Interviewer: The target is a nucleocapsid protein, or possibly one domain of it: MTLYEELNNALERVCRINIRFMGDQQHADELTENVSGPLERLRIGQASRRDMGVLCASGIVHEANLFGANIPNVIDEMIEKMKAEVQY

The starting design is a 66-residue minibinder: SPSPYEEFMKNLKKAKSKEEKMKAGIDFLEKIKKELEESAETDPEKYKKLLEQFEKALPYLFSLLQ

The predicted pose of the binder on its target:
């Protein structure tokens, strides 16, 4: 699965959570509008550093890891990386 | 009592080395993971607020991992 596909799946999940759990259709629509350009550029291999900053700030990057929207696993991977850099 | 994010930012400001910043990040990630797991099926409002805290921390965490 490509990074684009991971982030697009994460966008769908975040939108579903906002609509179904929070009743916040407006937030889901605003999020989709904000990331649509950066996601399309990512899909075609043309995402800039600024585009990645927008995707990160939107929250869909942390919702998706490179392997699917498993937030506890993303957190575990980050913890292991950080521990490897410090001498625990 | 401070939120996981508030505690993270406080510890990050106090940190004097990359090692101390990394430890603050690890402590935050362990706490946020536990609270996300505890709320995932029982408290959607708390789950959303915890995700928002994780989102706010992510630029700092990526900076430490870069």
């Amino acid at each position: 699965m490509t990074l684009y596909e991971e982030l697009n799946n994460a966008l769908e999940r975040v939108c579903r959570i906002n609509i179904r759990f929070m009743g916040d259709q407006q937030h889901a629509d605003e999020l989709t509008e904000n990331v649509s350009g950066p996601l399309e550029r990512l899909r075609i291999g043309q995402a800039s550093r600024r585009d990645m900053g927008v995707l990160c700030a939107s929250g869909i990057v942390h919702e998706a890891n490179l392997f699917g929207a498993n937030i506890p696993n993303v957190i575990d991977e980050m913890i292991e990386k950080m521990k490897a850099e410090v001498q625990y | 009592s401070p939120s996981p994010y508030e505690e993270f930012m406080k510890n990050l400001k106090k940190a004097k080395s990359k090692e101390e910043k990394m430890k603050a990040g690890i402590d935050f990630l362990e706490k946020i993971k536990k609270e996300l797991e505890e709320s995932a099926e029982t408290d959607p409002e708390k789950y959303k607020k915890l995700l928002e805290q994780f989102e706010k921390a992510l630029p700092y965490l990526f900076s430490l991992l870069q």

How does it sit?

Designer: Its second and third helices face the target. Binder Met22, Ile26, Leu29, Phe54, Leu58, Leu61, Phe62 and Leu65 cover a hydrophobic strip around target Ile75, Met78 and Met82. Binder Lys18, Glu30 and Lys33 form salt bridges with target Glu85, Lys83 and Asp76, respectively. All structures and outcomes here are computed predictions, untested by experiment.

Interviewer: Does F54A/P59E/F62H weaken the binder's hold?

Designer: Yes, the predicted hold is reduced. In the parent, the best design so far, Phe54 and Phe62 both lie against target Met78, while Pro59 grazes target Cys56. The mutant cannot be placed reliably, so I can only infer that losing hydrophobic bulk hurts.

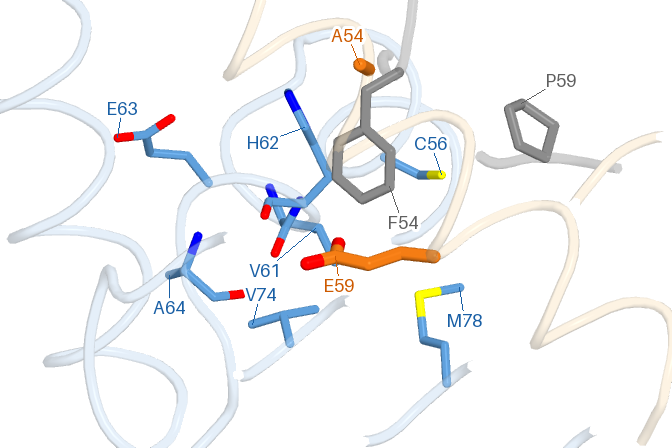
F54A and P59E are overlaid on the parent's pose near target Cys56 and Met78, with old side chains gray, new ones orange and target residues blue. Only one of the repeated predictions is pictured each time, with dashes for its possible hydrogen bonds; some don't hold up in repeat predictions, and the text doesn't count them.

Interviewer: Your verdict on K18A/M22V/E55K/L58S: tighter, looser or the same?

Designer: Looser, as modelled, with no dependable pose. Alanine cannot keep the bridge to target Glu85, valine has less reach toward target Met82, and serine replaces a leucine that covered target Cys56 and Met78. Any of these could contribute.

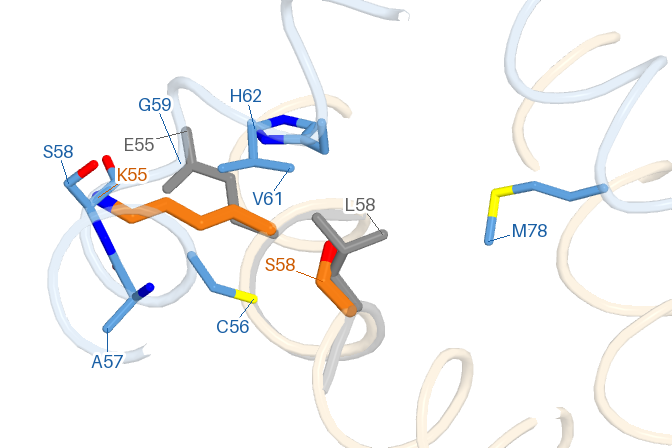
E55K and L58S are overlaid on the parent's pose beside target Cys56, His62 and Met78.

Interviewer: Is I26A/P59T/F62W/L65Y worth making?

Designer: Probably not; binding is predicted to fall. Alanine shortens the side chain resting on target Met82 and Lys83, while tryptophan and tyrosine may crowd target Met78. The mutant's placement is too uncertain to tell.

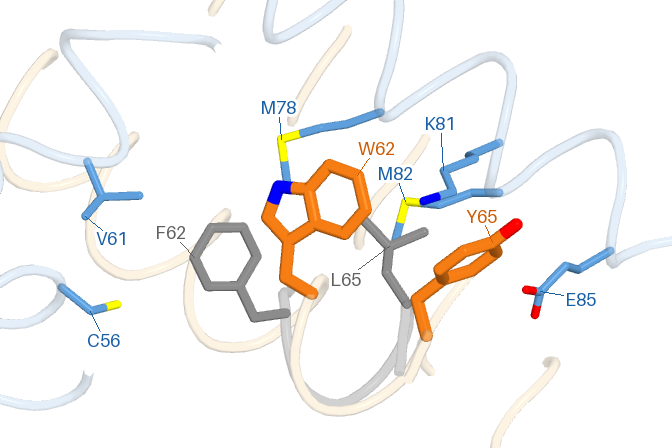
L65Y and F62W are overlaid on the parent's pose near target Met78, Lys81 and Met82.

Interviewer: Does G25L/K33D/P44D/E55T make the binder stick better?

Designer: No, computed binding is worse, and no clear pose emerges. Binder Asp33 would face target Asp76, turning a salt bridge into likely repulsion. Leucine may also fit poorly where binder Gly25 skims target Met82.

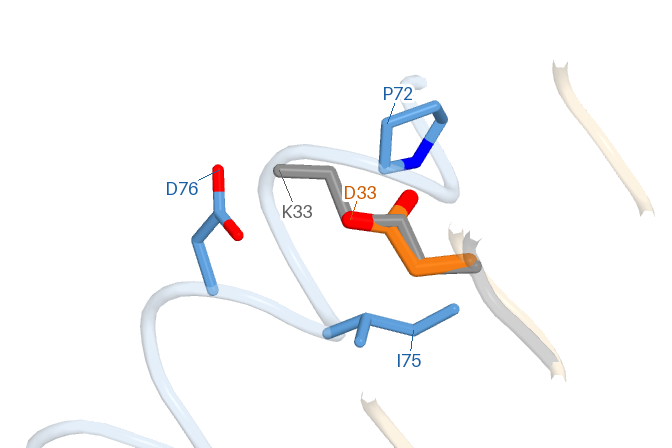
K33D is overlaid on the parent's pose beside target Pro72, Ile75 and Asp76.

Interviewer: Does E7V/E19K/E30K make the association less stable?

Designer: No, predicted stability is about the same. Binder position 7 is off the interface, and Lys19 meets target Val86 as glutamate did. Binder Lys30 puts a like charge near target Lys83, suggesting that the former bridge matters little. The parent stays.

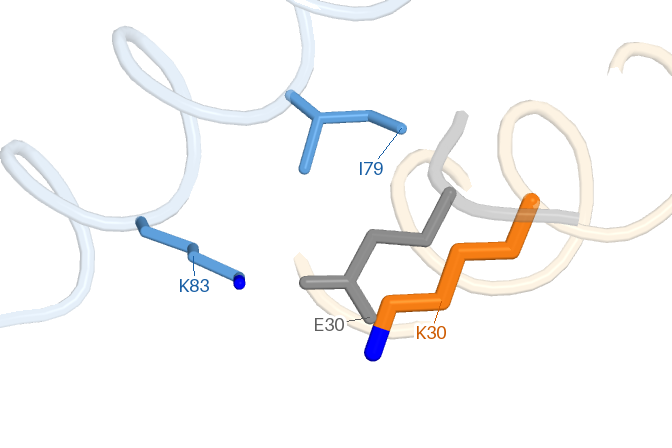
E30K is shown with target Ile79 and Lys83.

Interviewer: Does K33E/F54Y/E55K reduce the hold?

Designer: Yes, a weaker hold is expected. An acid again replaces the lysine paired with target Asp76, and tyrosine would bring a hydroxyl toward nonpolar target Ile75 and Met78. Without a trustworthy pose, both explanations are tentative.

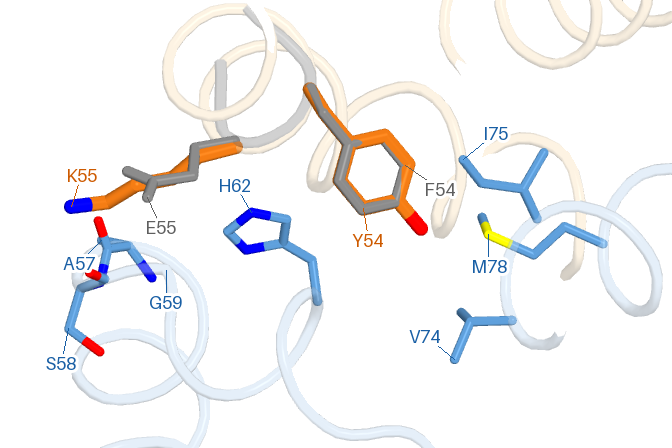
F54Y and E55K are overlaid on the parent's pose near target His62, Ile75 and Met78.

Interviewer: M22L/E55V/S63D: tighter, looser or the same?

Designer: Tighter, by prediction, and this becomes the parent. Binder Leu22 keeps methionine's contacts with target Met82, Glu85 and Val86, while binder Leu29 and Leu61 now also reach that Met82. Binder Val55 loses glutamate's contact with target His62, and binder Asp63 has no consistent partner. Snugger packing may explain the gain, but no single change can be credited.

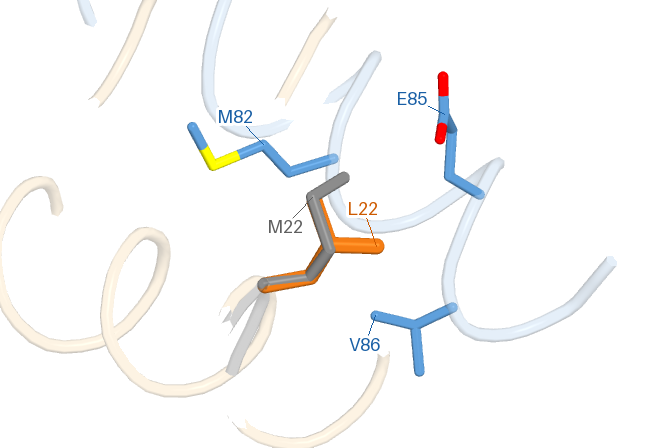
M22L is shown by target Met82, Glu85 and Val86, with the old binder overlaid on the new pose.

Interviewer: What about L22V/L51A/L58S: worth it?

Designer: Probably not; a drop in binding is predicted, with the pose unresolved. All three side chains shrink, plausibly withdrawing packing from target Met82, His62 and Met78, respectively.

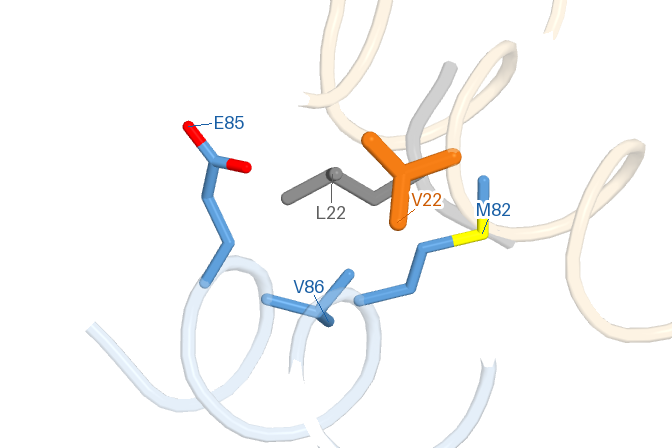
L22V is shown with target Met82, Glu85 and Val86.

Interviewer: Does P4I/E19K/A57G help it stick?

Designer: No, modelled binding stays roughly where it was, so the parent is kept. Binder positions 4 and 57 make no lasting target contact, and position 19 touches target Val86 with either charge.

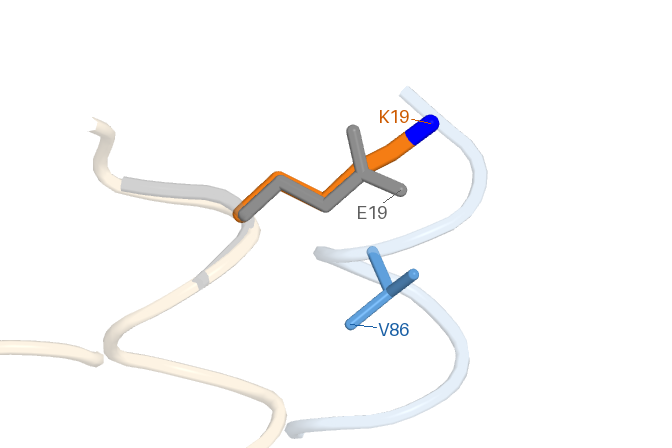
E19K is shown beside target Val86, with the old binder overlaid on the new pose.

Interviewer: Does K18H/Y47M/L51S destabilize the association?

Designer: No, computed stability is about level, and the parent stands. Binder His18 hydrogen-bonds to target Glu85, which lysine only brushes in this parent. Binder Ser51 gives up leucine's packing against target His62 and Asn65, so the effects may offset. Neither residue at binder position 47 engages the target here.

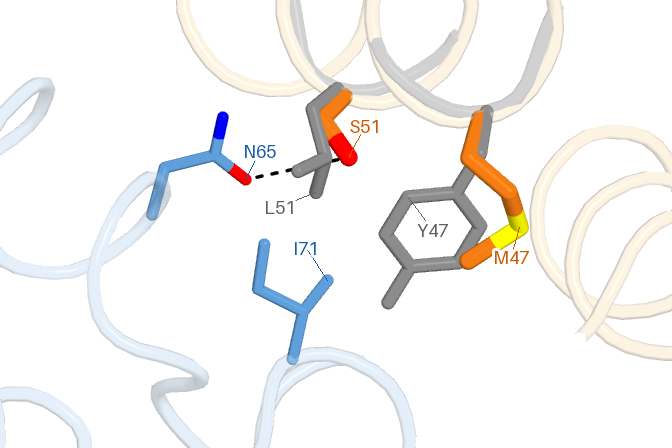
L51S and Y47M are shown near target Asn65 and Ile71, with the old binder overlaid on the new pose.

Interviewer: Does N11D/E19K/A40K/L50A loosen the hold?

Designer: No, the predicted hold becomes firmer, and all four changes carry forward. Binder Lys19 keeps the contact with target Val86, and the other three sit off the interface. Binder Glu37 newly meets target Pro72, but the contacts don't clearly explain the gain.

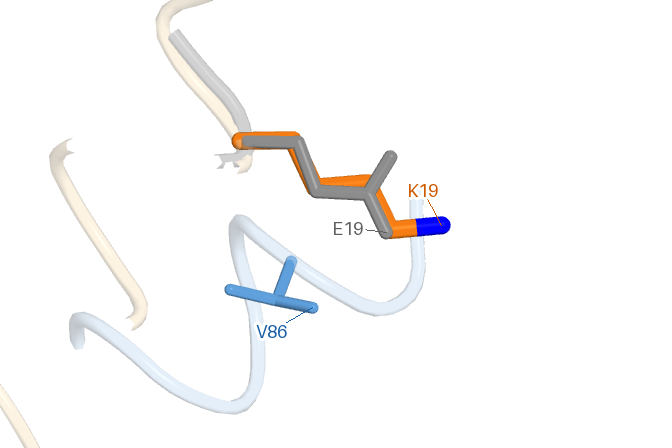
E19K appears next to target Val86, with the old binder overlaid on the new pose.

Interviewer: And the verdict on E37V/K49E/A57G?

Designer: Much tighter, as modelled, making it the new parent. Binder Val37 rests on target Pro72 as glutamate did, and a nonpolar side chain plausibly suits that ring better. Binder Leu36 gains contact with target Ile71, though some packing elsewhere is lost. Binder Glu49 and Gly57 stay clear of the target but could act indirectly.

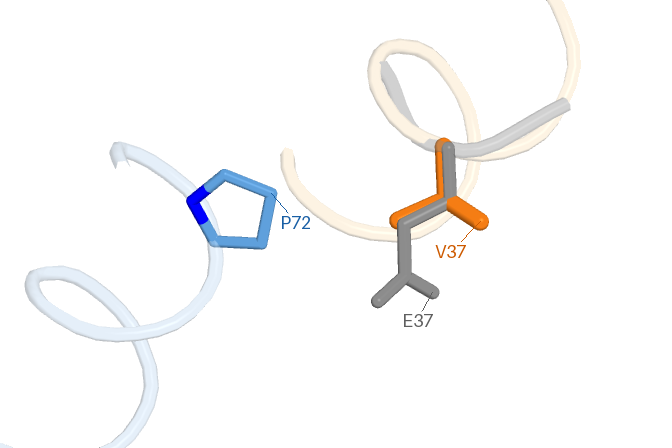
E37V is shown with target Pro72.

Interviewer: Would V37M/F54V/P59Q/D63E be worthwhile?

Designer: Probably not; binding is predicted to fall sharply. Binder Met37 leaves target Pro72. Binder Phe54 spans target Ile71, Ile75 and Met78, of which valine reaches only Ile75. Binder Gln59 and Glu63 add hydrogen bonds to the backbone of target Arg49, apparently too little to repay the lost packing.

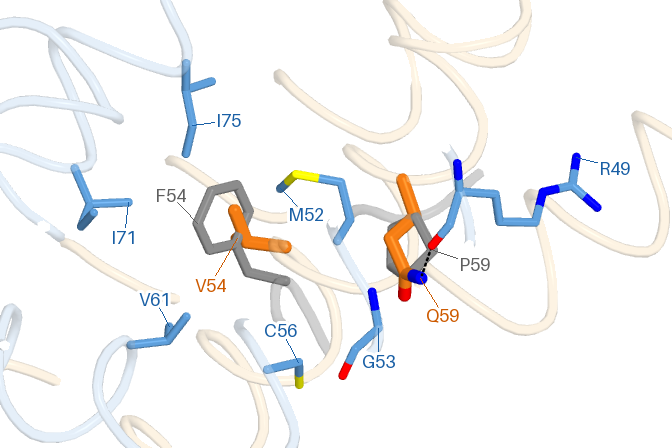
P59Q and F54V are shown with target Arg49, Met52, Ile71 and Ile75.

Interviewer: Does G25F/L29R/D63W make it stick better?

Designer: No, predicted binding is far worse, with no credible pose. Arginine would put charge where binder Leu29 nestles among target Ile75, Met78 and Ile79. Phenylalanine may crowd target Met82, and tryptophan cannot keep the salt bridge that the parent's Asp63 now makes with target Arg49.

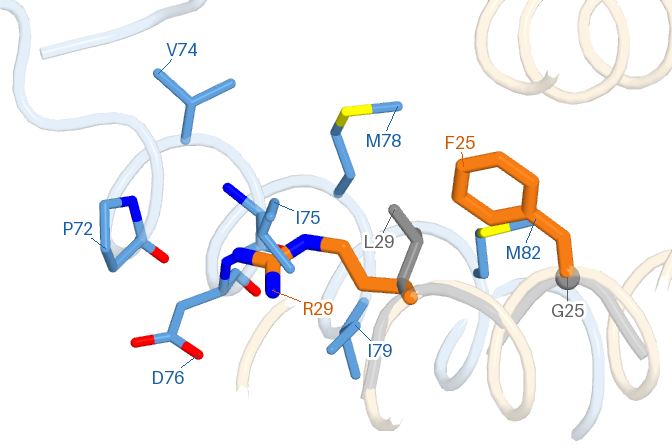
L29R and G25F are overlaid on the parent's pose near target Ile75, Met78, Ile79 and Met82.

Interviewer: Is the association less stable with K23L/P59Y/L61N/Q66N?

Designer: Yes, it is computed to be less stable. Binder Leu61 covers target Met78 and Met82, which polar asparagine scarcely reaches, a likely cost. Binder Tyr59 trades target Met52 for Gly53, while the other two changes preserve their contacts.

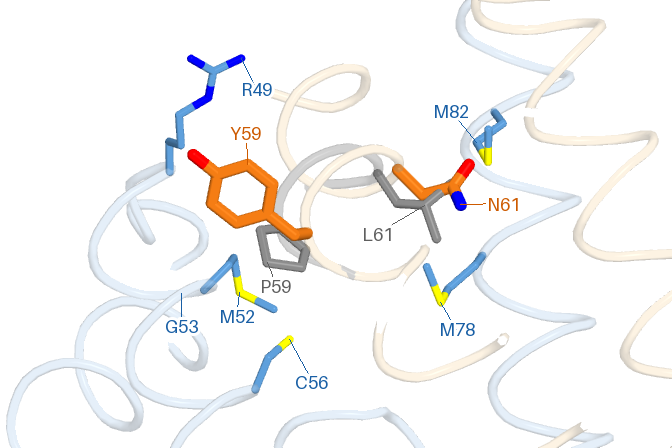
P59Y and L61N are shown with target Arg49, Gly53, Met78 and Met82.

Interviewer: Does K18A/K33E/L51S lessen the hold?

Designer: Yes, the modelled hold is greatly reduced. Binder Glu33 sets a negative charge beside target Asp76, where lysine formed a bridge. Binder Ala18 loses a marginal contact, and Ser51 hydrogen-bonds to target Asn65 but leaves target His62. Since L51S appeared earlier in a neutral mutant, the charge reversal is my main suspect.

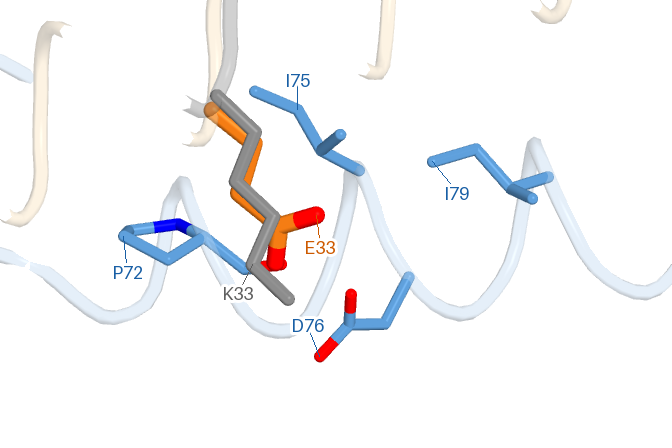
K33E is shown with target Pro72, Ile75 and Asp76.

Interviewer: K23E/L29K/F62I: tighter, looser or unchanged?

Designer: Far looser, by prediction, and the binder shifts. Its Lys29 bridges to target Asp76 but abandons target Met78, its Ile62 misses target Leu42, and its Glu23 moves from target Val86 to Tyr88. A new salt bridge seems a poor trade for the hydrophobic fit.

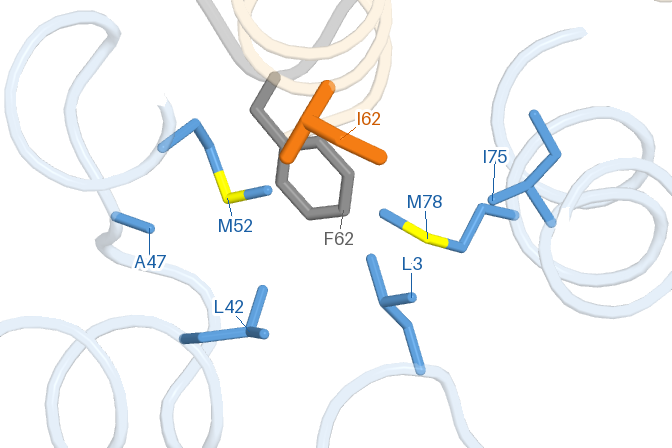
F62I is shown with target Leu3, Leu42, Met52 and Met78.

Interviewer: Which design is best overall?

Designer: The one carrying N11D/E19K/M22L/E37V/A40K/K49E/L50A/E55V/A57G/S63D. It is predicted to bind far better than the start, with a confidently modelled interface.

Its sequence is: SPSPYEEFMKDLKKAKSKKEKLKAGIDFLEKIKKELVESKETDPEKYKEALEQFVKGLPYLFDLLQ

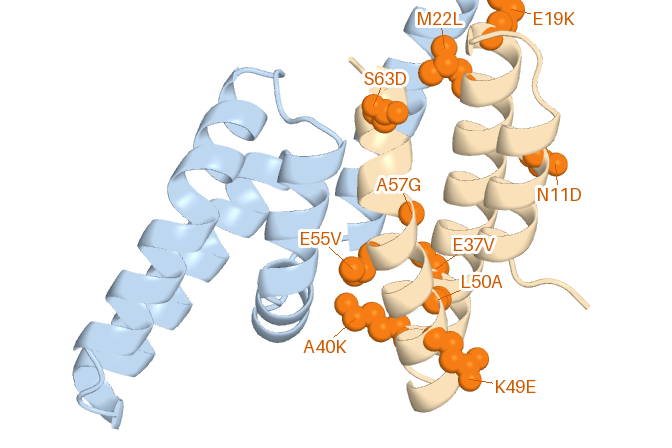
The final complex has the target in pale blue and the binder in pale orange, with side chains that differ from the start as orange spheres.

Interviewer: What does this target want from a binder?

Designer: The predictions favor broad hydrophobic cover of target Ile75, Met78 and Met82, supplied by binder Leu22, Ile26, Leu29, Leu58, Leu61 and Leu65, with aromatic rings at 54 and 62. At the edge, they favor nonpolar binder Leu36 and Val37 against target Ile71 and Pro72. They also favor a positive residue at binder position 33 facing target Asp76 and, less certainly, an acid at 63 facing target Arg49. Charge at binder positions 19 and 30 seems to matter less.

They disfavor an acid at binder position 33, charge at 29, bulk at 25, and smaller or more polar side chains at 54, 58, 61 and 62. Because every mutant combines several changes, each of these preferences remains an inference.